# Design review: a minibinder against an HTH merR-type domain

The target is an HTH merR-type domain-containing protein from Bacillota.

Target sequence: MNIQAVSKKYGVSSDTLRYWERVGVIPPVTRNASGYRDYTPEDENWVHFTQCMRNAGVSIDILIEYTTLMMEGKQTIAARQSLLEEQRDKLQDQIDKLAAARDRLNGKLDGYAERMANLDESKYRKTK

Starting binder sequence: QSMLEIIKELFKELIKELKDLGASDEELEDFTKIFNMAVADGMSHRRLLDLVADEAEEIERAQ

The predicted pose of the binder on its target:
């Protein structure tokens, strides 16, 4: 799959795809006989994983570290696992915080219109 | 005076040196784009410095 097709499929600009490869967020992409990028299914999985992680707020530095460890060989499997587990735990913490905020909003919304219609709001009104 | 501002100044000086050594405008424009994206992406100062050093070595090797 060429870079334009990958860009369209995953919603990642061609400049971003080149940037990720250049800085080591993703491994070197497969090249065809003419030297153009020809993404394999494995190359596409790296793009998709990176897009998902970046959208979730995982730092570029963490992703580079993961890919560096991956390319060093099987002796780094335990270190890679620890890195991914730490990121999973950080994501779970974010999920829990967002769920708590949603639950507080649901509580506030319950009966809100009637409560606020009966409330004297004069102390919150802007005068000048 | 920020570390990022110092890194940006080092980058600008490096671009001038690489041009004087014969690097093409296209190579330098590509390097500048990558650097600007790395800065915008919040890459750590250590990795930004490594990026600058590694790209400079690669361009010099190609001369």
């Amino acid at each position: 799959m060429n870079i334009q097709a990958v860009s369209k499929k995953y919603g990642v600009s061609s400049d971003t795809l080149r940037y990720w490869e250049r800085v080591g967020v993703i491994p070197p992409v497969t090249r065809n006989a003419s030297g153009y990028r020809d993404y394999t299914p494995e190359d596409e999985n790296w793009v998709h994983f990176t897009q998902c992680m970046r959208n979730a707020g995982v730092s570029i530095d963490i992703l580079i570290e993961y890919t560096t460890l991956m390319m060093e060989g099987k002796q780094t499997i335990a270190a890679r696992q620890s890195l991914l587990e730490e990121q999973r735990d950080k994501l779970q913490d974010q999920i829990d915080k967002l769920a708590a905020a949603r639950d507080r909003l649901n509580g506030k919304l319950d009966g809100y219109a009637e409560r606020m219609a009966n409330l004297d709001e004069s102390k919150y009104r802007k005068t000048k | 005076q920020s570390m990022l501002e110092i890194i940006k100044e080092l980058f600008k000086e490096l671009i001038k040196e690489l041009k004087d050594l014969g690097a093409s405008d296209e190579e330098l424009e590509d390097f500048t784009k990558i650097f600007n994206m790395a800065v915008a992406d919040g890459m750590s100062h250590r990795r930004l410095l490594d990026l600058v050093a590694d790209e400079a070595e690669e361009i010099e090797r190609a001369q």

All structures and effects on binding described here are predicted by computation, and none has been measured.

## Step 1: p.Ile34Tyr

The mutation p.Ile34Tyr, in the binder's second helix, leaves predicted binding essentially unchanged. Isoleucine rests against target Arg22, while the larger tyrosine also reaches target Arg18 and Tyr19. The wider footprint brings no clear benefit by itself, and the starting sequence remains the best design so far.

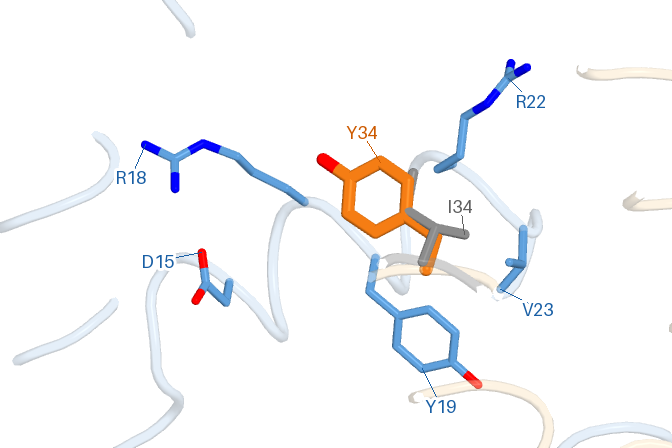
Binder p.Ile34Tyr beside target Arg18, Tyr19 and Arg22, with the old side chain in gray, the new one in orange and target residues in blue. Dashes in these pictures mark polar contacts in a single prediction; the discussion ignores those that don't recur across predictions.

## Step 2: p.Ile34Tyr and p.Glu55Met

Pairing p.Ile34Tyr with p.Glu55Met in helix 3 is predicted to improve binding. Tyr34 again lies against target Arg18, Tyr19 and Arg22. Methionine gives up the salt bridge from Glu55 to target Arg22 and only grazes that arginine, which now pairs with binder Asp54. Since tyrosine alone is neutral, Met55 appears to make the difference in this background, perhaps by letting the arginine find a better placed partner. Both mutations are carried forward.

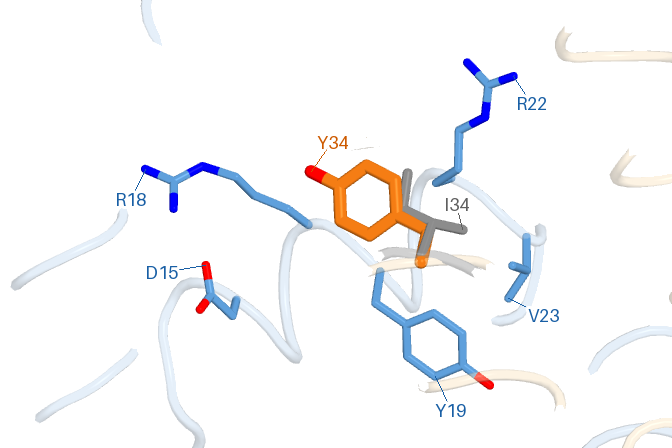
Binder p.Ile34Tyr with target Asp15, Arg18, Tyr19, Arg22 and Val23.

## Step 3: p.Asp41Thr and p.Met43Phe

With p.Asp41Thr in helix 2 and p.Met43Phe in the following loop, predicted affinity decreases sharply. Asp41 normally hydrogen-bonds to target Tyr19, forms a salt bridge with target Arg54 and sits against target Tyr19 and Ile60. Met43 covers target Val23 and Ile60. The variant has no reliable placement on the target, so either the lost charge or the rigid ring could be responsible. Neither mutation is kept.

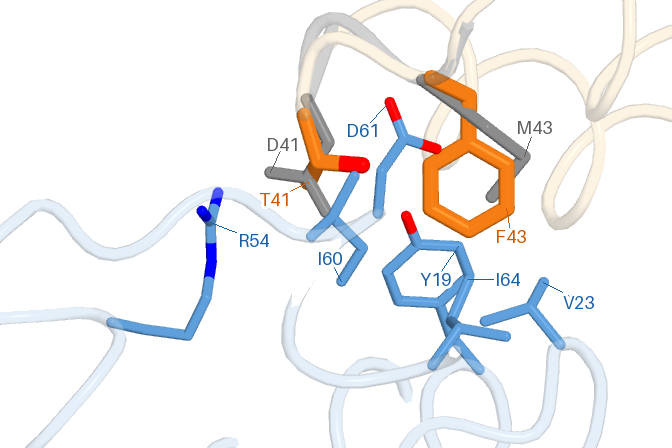
Binder p.Asp41Thr and p.Met43Phe, overlaid on the earlier pose, near target Tyr19, Val23, Arg54 and Ile60.

## Step 4: p.Asp41Met and p.Ser44Tyr

Introducing p.Asp41Met with the loop mutation p.Ser44Tyr is predicted to impair binding severely. Methionine cannot replace the aspartate's bonds to target Tyr19 and Arg54. Ser44 holds target Asp61 through backbone and side-chain hydrogen bonds, a close arrangement that tyrosine may be too large to reproduce. These are inferences, as the modelled complex is uncertain, and the pair is dropped.

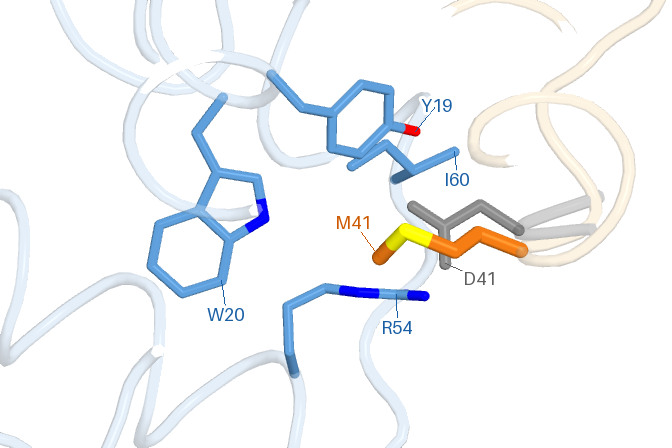
Binder p.Asp41Met, superimposed on the earlier pose, with target Tyr19, Trp20, Arg54 and Ile60.

## Step 5: p.Phe31Trp and p.Tyr34Leu

After p.Phe31Trp and p.Tyr34Leu, both in helix 2, predicted binding is reduced. Tryptophan, like phenylalanine, only brushes target Arg22. Leucine retains target Tyr19 and Arg22 but falls short of Arg18.

Elsewhere, binder Leu51 loses its contact with target Val23, and binder Asp54 its salt bridge to target Arg22. New contacts from binder Met37 to target Asp15, and from binder Arg47 to the backbone of target Asp61, apparently do not compensate. Phe31 and Tyr34 stay.

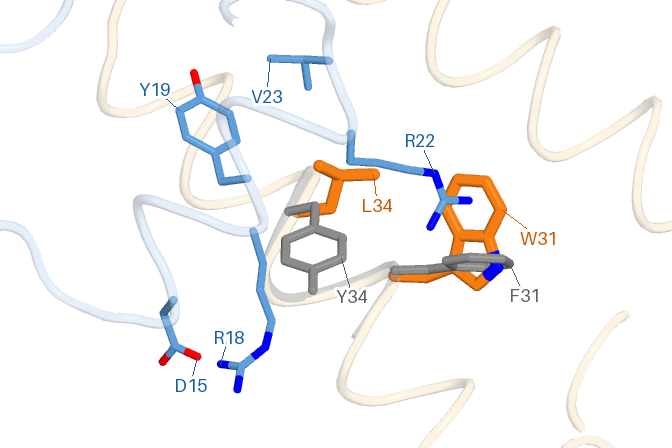
Binder p.Phe31Trp and p.Tyr34Leu near target Arg18, Tyr19, Arg22 and Val23.

## Step 6: p.Met43Phe and p.Leu51Glu

Combining p.Met43Phe in the loop with p.Leu51Glu in helix 3 greatly reduces predicted binding. Both original side chains lean on target Val23, and Met43 also meets target Ile60. A carboxylate would be costly to bury on this nonpolar surface, and phenylalanine lacks methionine's flexibility. No dependable bound structure emerges to test either idea, and both mutations are discarded.

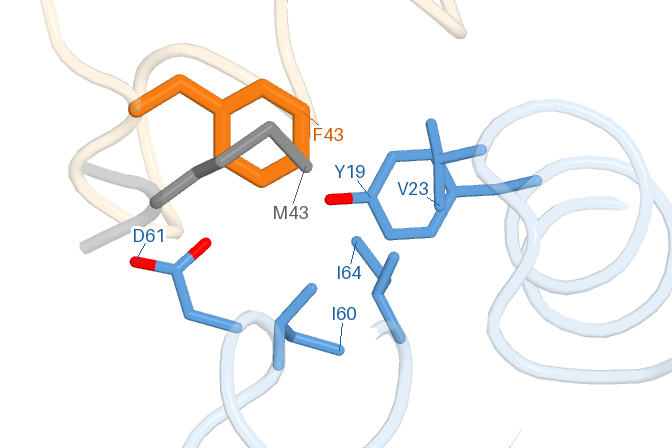
Binder p.Met43Phe among target Tyr19, Val23, Ile60 and Ile64.

## Step 7: p.Arg47His and p.Glu58Asp

Two helix 3 mutations, p.Arg47His and p.Glu58Asp, together increase predicted affinity. Histidine keeps the arginine's packing against target Asp61 and Ile64, with a hydrogen bond to Asp61 in place of the salt bridge. Asp58 preserves the glutamate's pairing with target Arg22, and binder Met43 now also reaches target Ile64. The shorter side chains may allow a closer fit, though neither can be credited alone. Both join the best design so far.

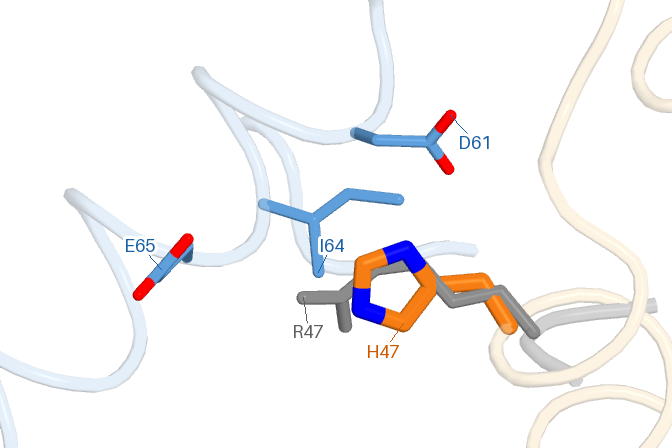
Binder p.Arg47His beside target Asp61, Ile64 and Glu65.

## Step 8: p.Asp41Tyr

On its own, p.Asp41Tyr in helix 2 is predicted to impair binding greatly. The binder no longer settles into a credible position on the target. This step isolates position 41 and suggests that the site among target Tyr19, Arg54 and Ile60 suits a compact acid. Tyrosine can form hydrogen bonds, but it is much larger and offers the arginine no negative charge. Asp41 is retained.

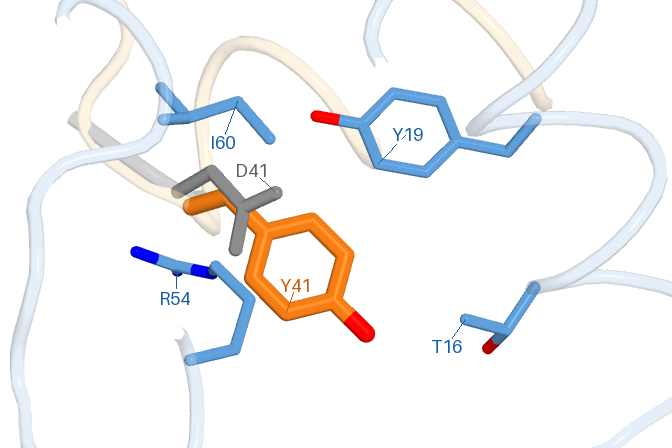
Binder p.Asp41Tyr, placed on the earlier pose, with target Thr16, Tyr19, Arg54 and Ile60.

## Step 9: p.Lys33Asn and p.Tyr34Asp

When helix 2 takes p.Lys33Asn and p.Tyr34Asp, predicted affinity decreases. Lys33 lies against target Asp15 and forms a salt bridge with it, whereas the short, neutral asparagine makes no lasting contact. Asp34 still touches target Tyr19 and Arg22 but loses Arg18. It gains a salt bridge to Arg22 as binder Asp54 loses its own, so the added acid may merely displace another. Binder Phe31 and Leu51 also settle against that arginine, but the variant is not kept.

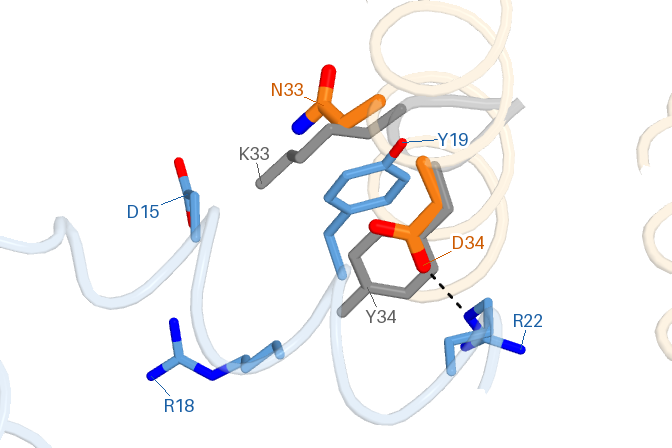
Binder p.Lys33Asn and p.Tyr34Asp facing target Asp15, Arg18, Tyr19 and Arg22.

## Step 10: p.Phe31Tyr and p.Leu51Asp

With p.Phe31Tyr in helix 2 and p.Leu51Asp in helix 3, predicted binding is much reduced. Phe31 only skims target Arg22, while Leu51 covers target Val23. The variant's own contacts cannot be assigned reliably. As in step 6, an acid beside the valine is a plausible cause, although both steps include a second mutation. The best design so far stands.

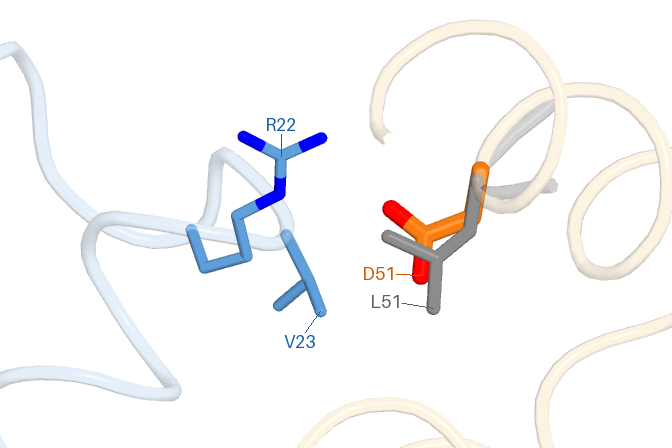
Binder p.Leu51Asp, overlaid on the earlier pose, next to target Arg22 and Val23.

## Step 11: p.Lys33Arg and p.Asp41Gln

The helix 2 pair p.Lys33Arg and p.Asp41Gln brings a large decrease in predicted affinity. No trustworthy binding arrangement is found. Arginine preserves the charge that Lys33 presents to target Asp15, so suspicion falls more on glutamine, which is longer than aspartate and cannot form its salt bridge with target Arg54. Neither mutation is adopted.

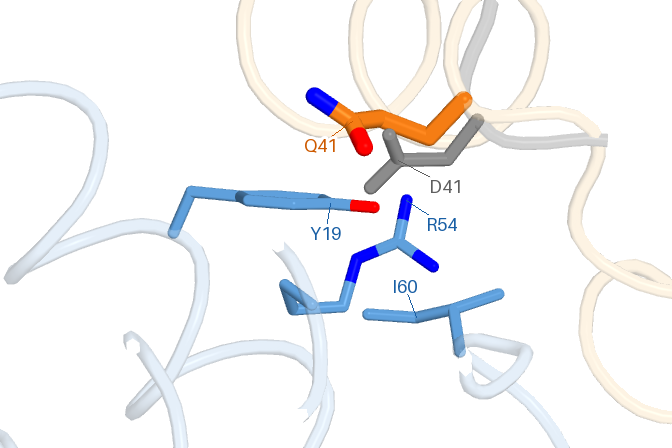
Binder p.Asp41Gln, superimposed on the earlier pose, with target Tyr19, Arg54 and Ile60.

## Step 12: p.Phe31Glu

Under p.Phe31Glu in helix 2, predicted binding is about the same. A glancing contact with target Arg22 becomes a salt bridge, but binder Asp58 loses its bridge to the same residue. This looks like another exchange of partners around an arginine already supplied with acids. Phe31 remains.

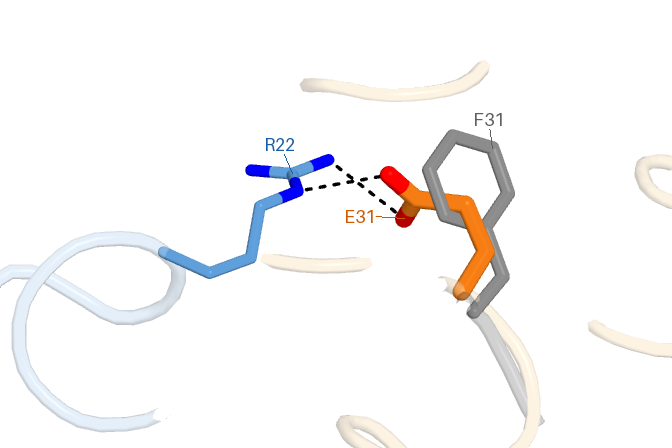
Binder p.Phe31Glu beside target Arg22.

## Step 13: p.Asp54Gly

The helix 3 mutation p.Asp54Gly has no clear effect on predicted binding. The salt bridge to target Arg22 gives way to a backbone hydrogen bond with that residue. This bond, along with the remaining charge on binder Asp58, may cover the loss. Glycine is not carried forward.

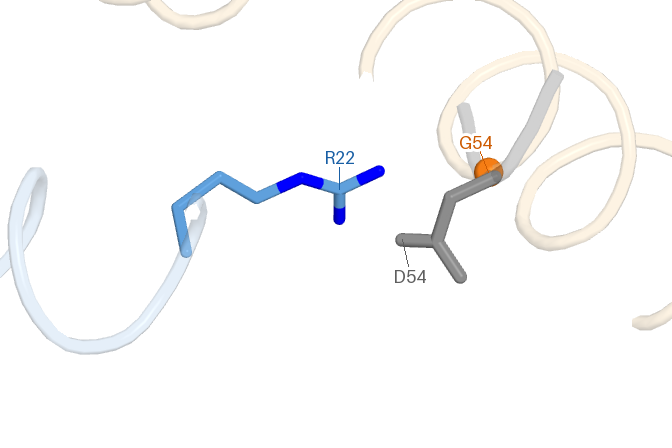
Binder p.Asp54Gly next to target Arg22.

## Step 14: p.Asp41Tyr and p.Ser44His

Together, p.Asp41Tyr in helix 2 and p.Ser44His in the loop are predicted to impair binding heavily. They remove the side chains that bond to target Tyr19, Arg54 and Asp61, and the resulting complex is poorly defined. Tyr41 alone causes a large loss in step 8, so little can be learned about histidine here. Both are set aside.

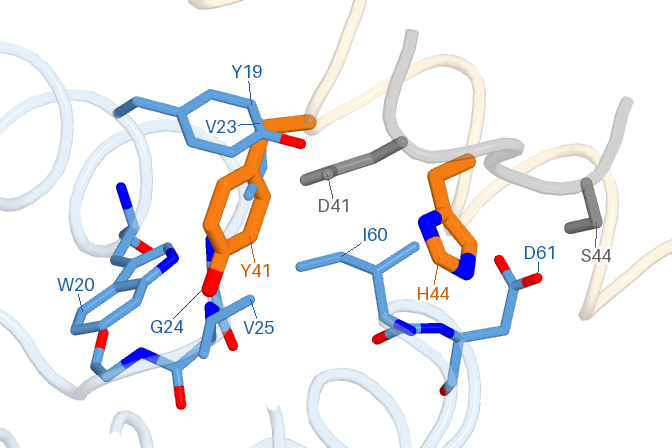
Binder p.Asp41Tyr and p.Ser44His, placed on the earlier pose, near target Tyr19, Val23, Ile60 and Asp61.

## Step 15: p.Leu18Gly

In the binder's first helix, p.Leu18Gly is predicted to improve binding. Neither leucine nor glycine touches the target consistently, so the contacts do not explain the gain. Glycine usually destabilizes helices, which makes this a poor basis for a general rule. The mutation enters the best design so far.

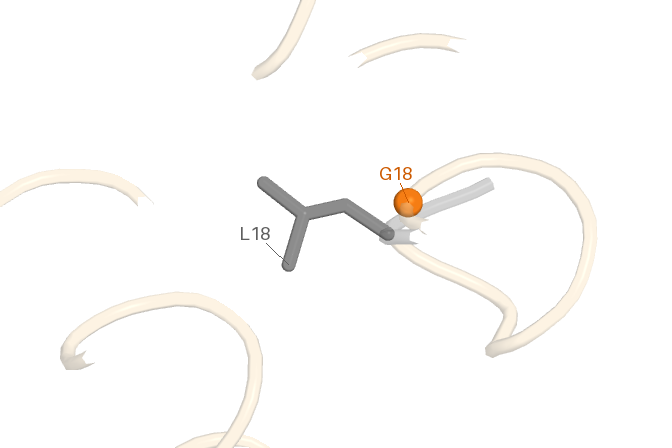
Binder p.Leu18Gly, with no target residue near enough to be drawn.

## Step 16: p.Ala38Gly and p.Met43Val

With p.Ala38Gly in helix 2 and p.Met43Val in the loop, predicted affinity decreases steeply. Position 38 has only marginal contact with target Tyr19 before and after. Met43 spans target Val23, Ile60 and Ile64, but the shorter valine reaches only Ile60. Binder Phe31 and Leu51 gain contact with target Arg22. Lost nonpolar coverage is a likely cause, though glycine may also loosen the helix, and the pair is rejected.

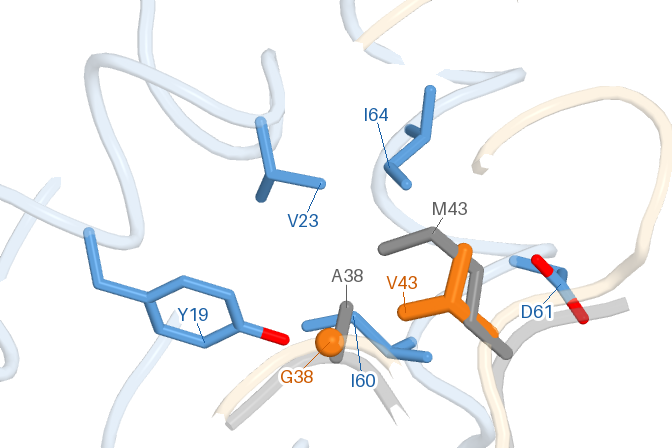
Binder p.Ala38Gly and p.Met43Val with target Tyr19, Val23, Ile60 and Ile64.

## Step 17: p.Ala38Met and p.Asp54Glu

Making p.Ala38Met in helix 2 and p.Asp54Glu in helix 3 strongly reduces predicted binding. Ala38 sits just within reach of target Tyr19, and binder Asp54 pairs with target Arg22. Glutamate keeps the charge at a position that tolerates even glycine, so crowding by Met38 seems the likelier problem. The variant cannot be positioned well enough to check, and it is dropped.

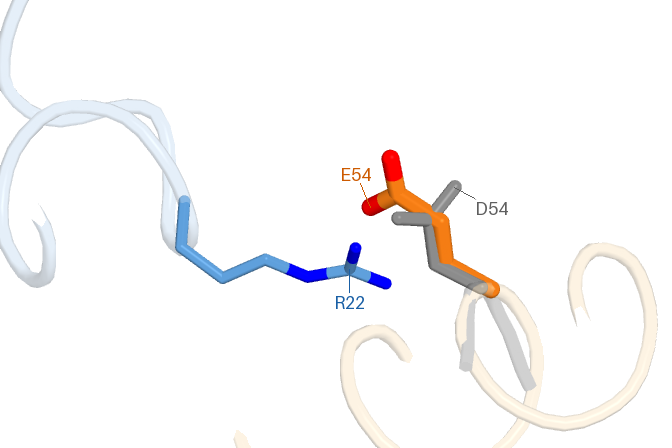
Binder p.Asp54Glu, overlaid on the earlier pose, beside target Arg22.

## Step 18: p.Asp41Trp and p.Met55Trp

The mutations p.Asp41Trp in helix 2 and p.Met55Trp in helix 3 are predicted to impair binding severely. No convincing complex results. Met55 has little contact with target Arg22 to lose, whereas replacing Asp41 with a bulky neutral ring removes the acid that engages target Tyr19 and Arg54. That reading fits the other substitutions at position 41, without clearing Trp55. Neither is kept.

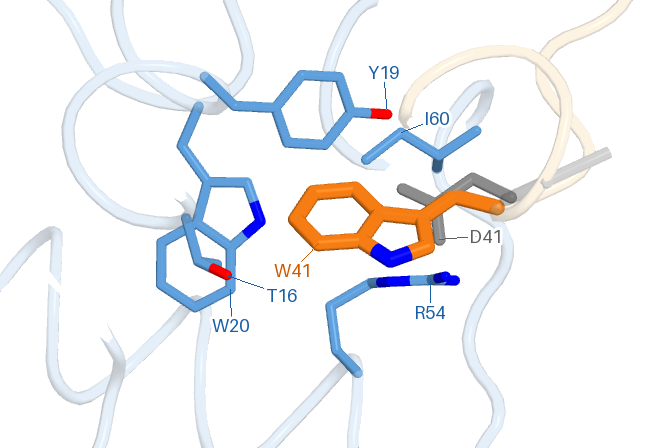
Binder p.Asp41Trp, superimposed on the earlier pose, among target Tyr19, Trp20, Arg54 and Ile60.

## Step 19: p.Glu60Lys

With the charge reversal p.Glu60Lys in the binder's third helix, predicted binding is improved. Neither side chain has a persistent target contact, although binder Phe31 now rests more fully against target Arg22. The effect is presumably indirect, perhaps through the charge balance of this acidic helix. The mutation is kept.

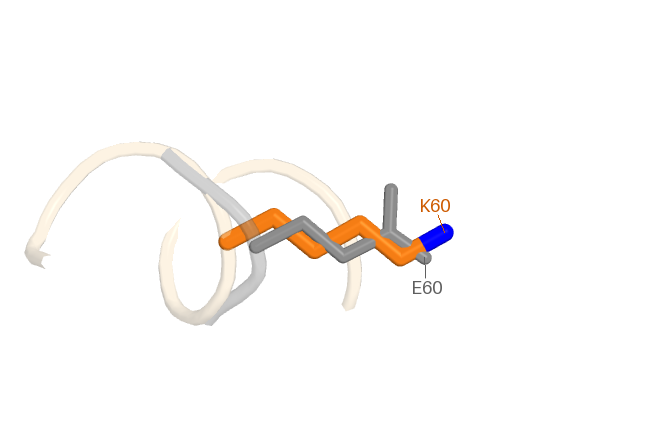
Binder p.Glu60Lys, with no target residue close enough to appear.

## The resulting design

The best design overall carries p.Leu18Gly, p.Ile34Tyr, p.Arg47His, p.Glu55Met, p.Glu58Asp and p.Glu60Lys. Its predicted binding is greatly improved over the start, and its interface is modelled with confidence.

Final binder sequence: QSMLEIIKELFKELIKEGKDLGASDEELEDFTKYFNMAVADGMSHRHLLDLVADMAEDIKRAQ

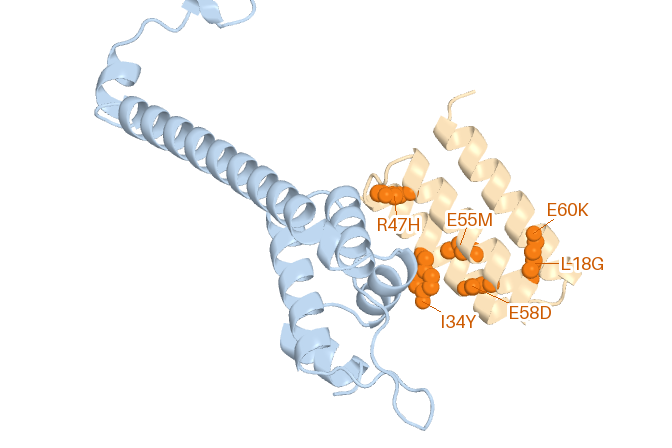
The whole final complex, with the target in pale blue, the binder in pale orange and side chains that differ from the start as orange spheres.

## What this target wants from a binder

The predictions most clearly favor aspartate at binder position 41, set against target Tyr19, Arg54 and Ile60. Every variant replacing it fares far worse, though only tyrosine is tested alone. They also favor nonpolar cover nearby, with the long, flexible Met43 across target Val23, Ile60 and Ile64, and Leu51 on target Val23.

Around this center, the favored design meets target Asp61 with hydrogen bonds from Ser44 and His47, and target Asp15 with the positive Lys33. Binder Tyr34 and Met37 supply broad packing on target Tyr19 and its neighbors. Target Arg22 is served by binder Phe31, Tyr34, Asp54 and Asp58, but it appears to exchange acidic partners readily, and adding more brings no predicted gain.

The predictions argue against neutral or bulky residues at binder position 41. On the evidence of paired mutations, they also discourage acids at 51, valine or phenylalanine at 43, and large side chains at 38 and 44. Gly18 and Lys60 are favored without steady target contact, so their benefit may be particular to this scaffold.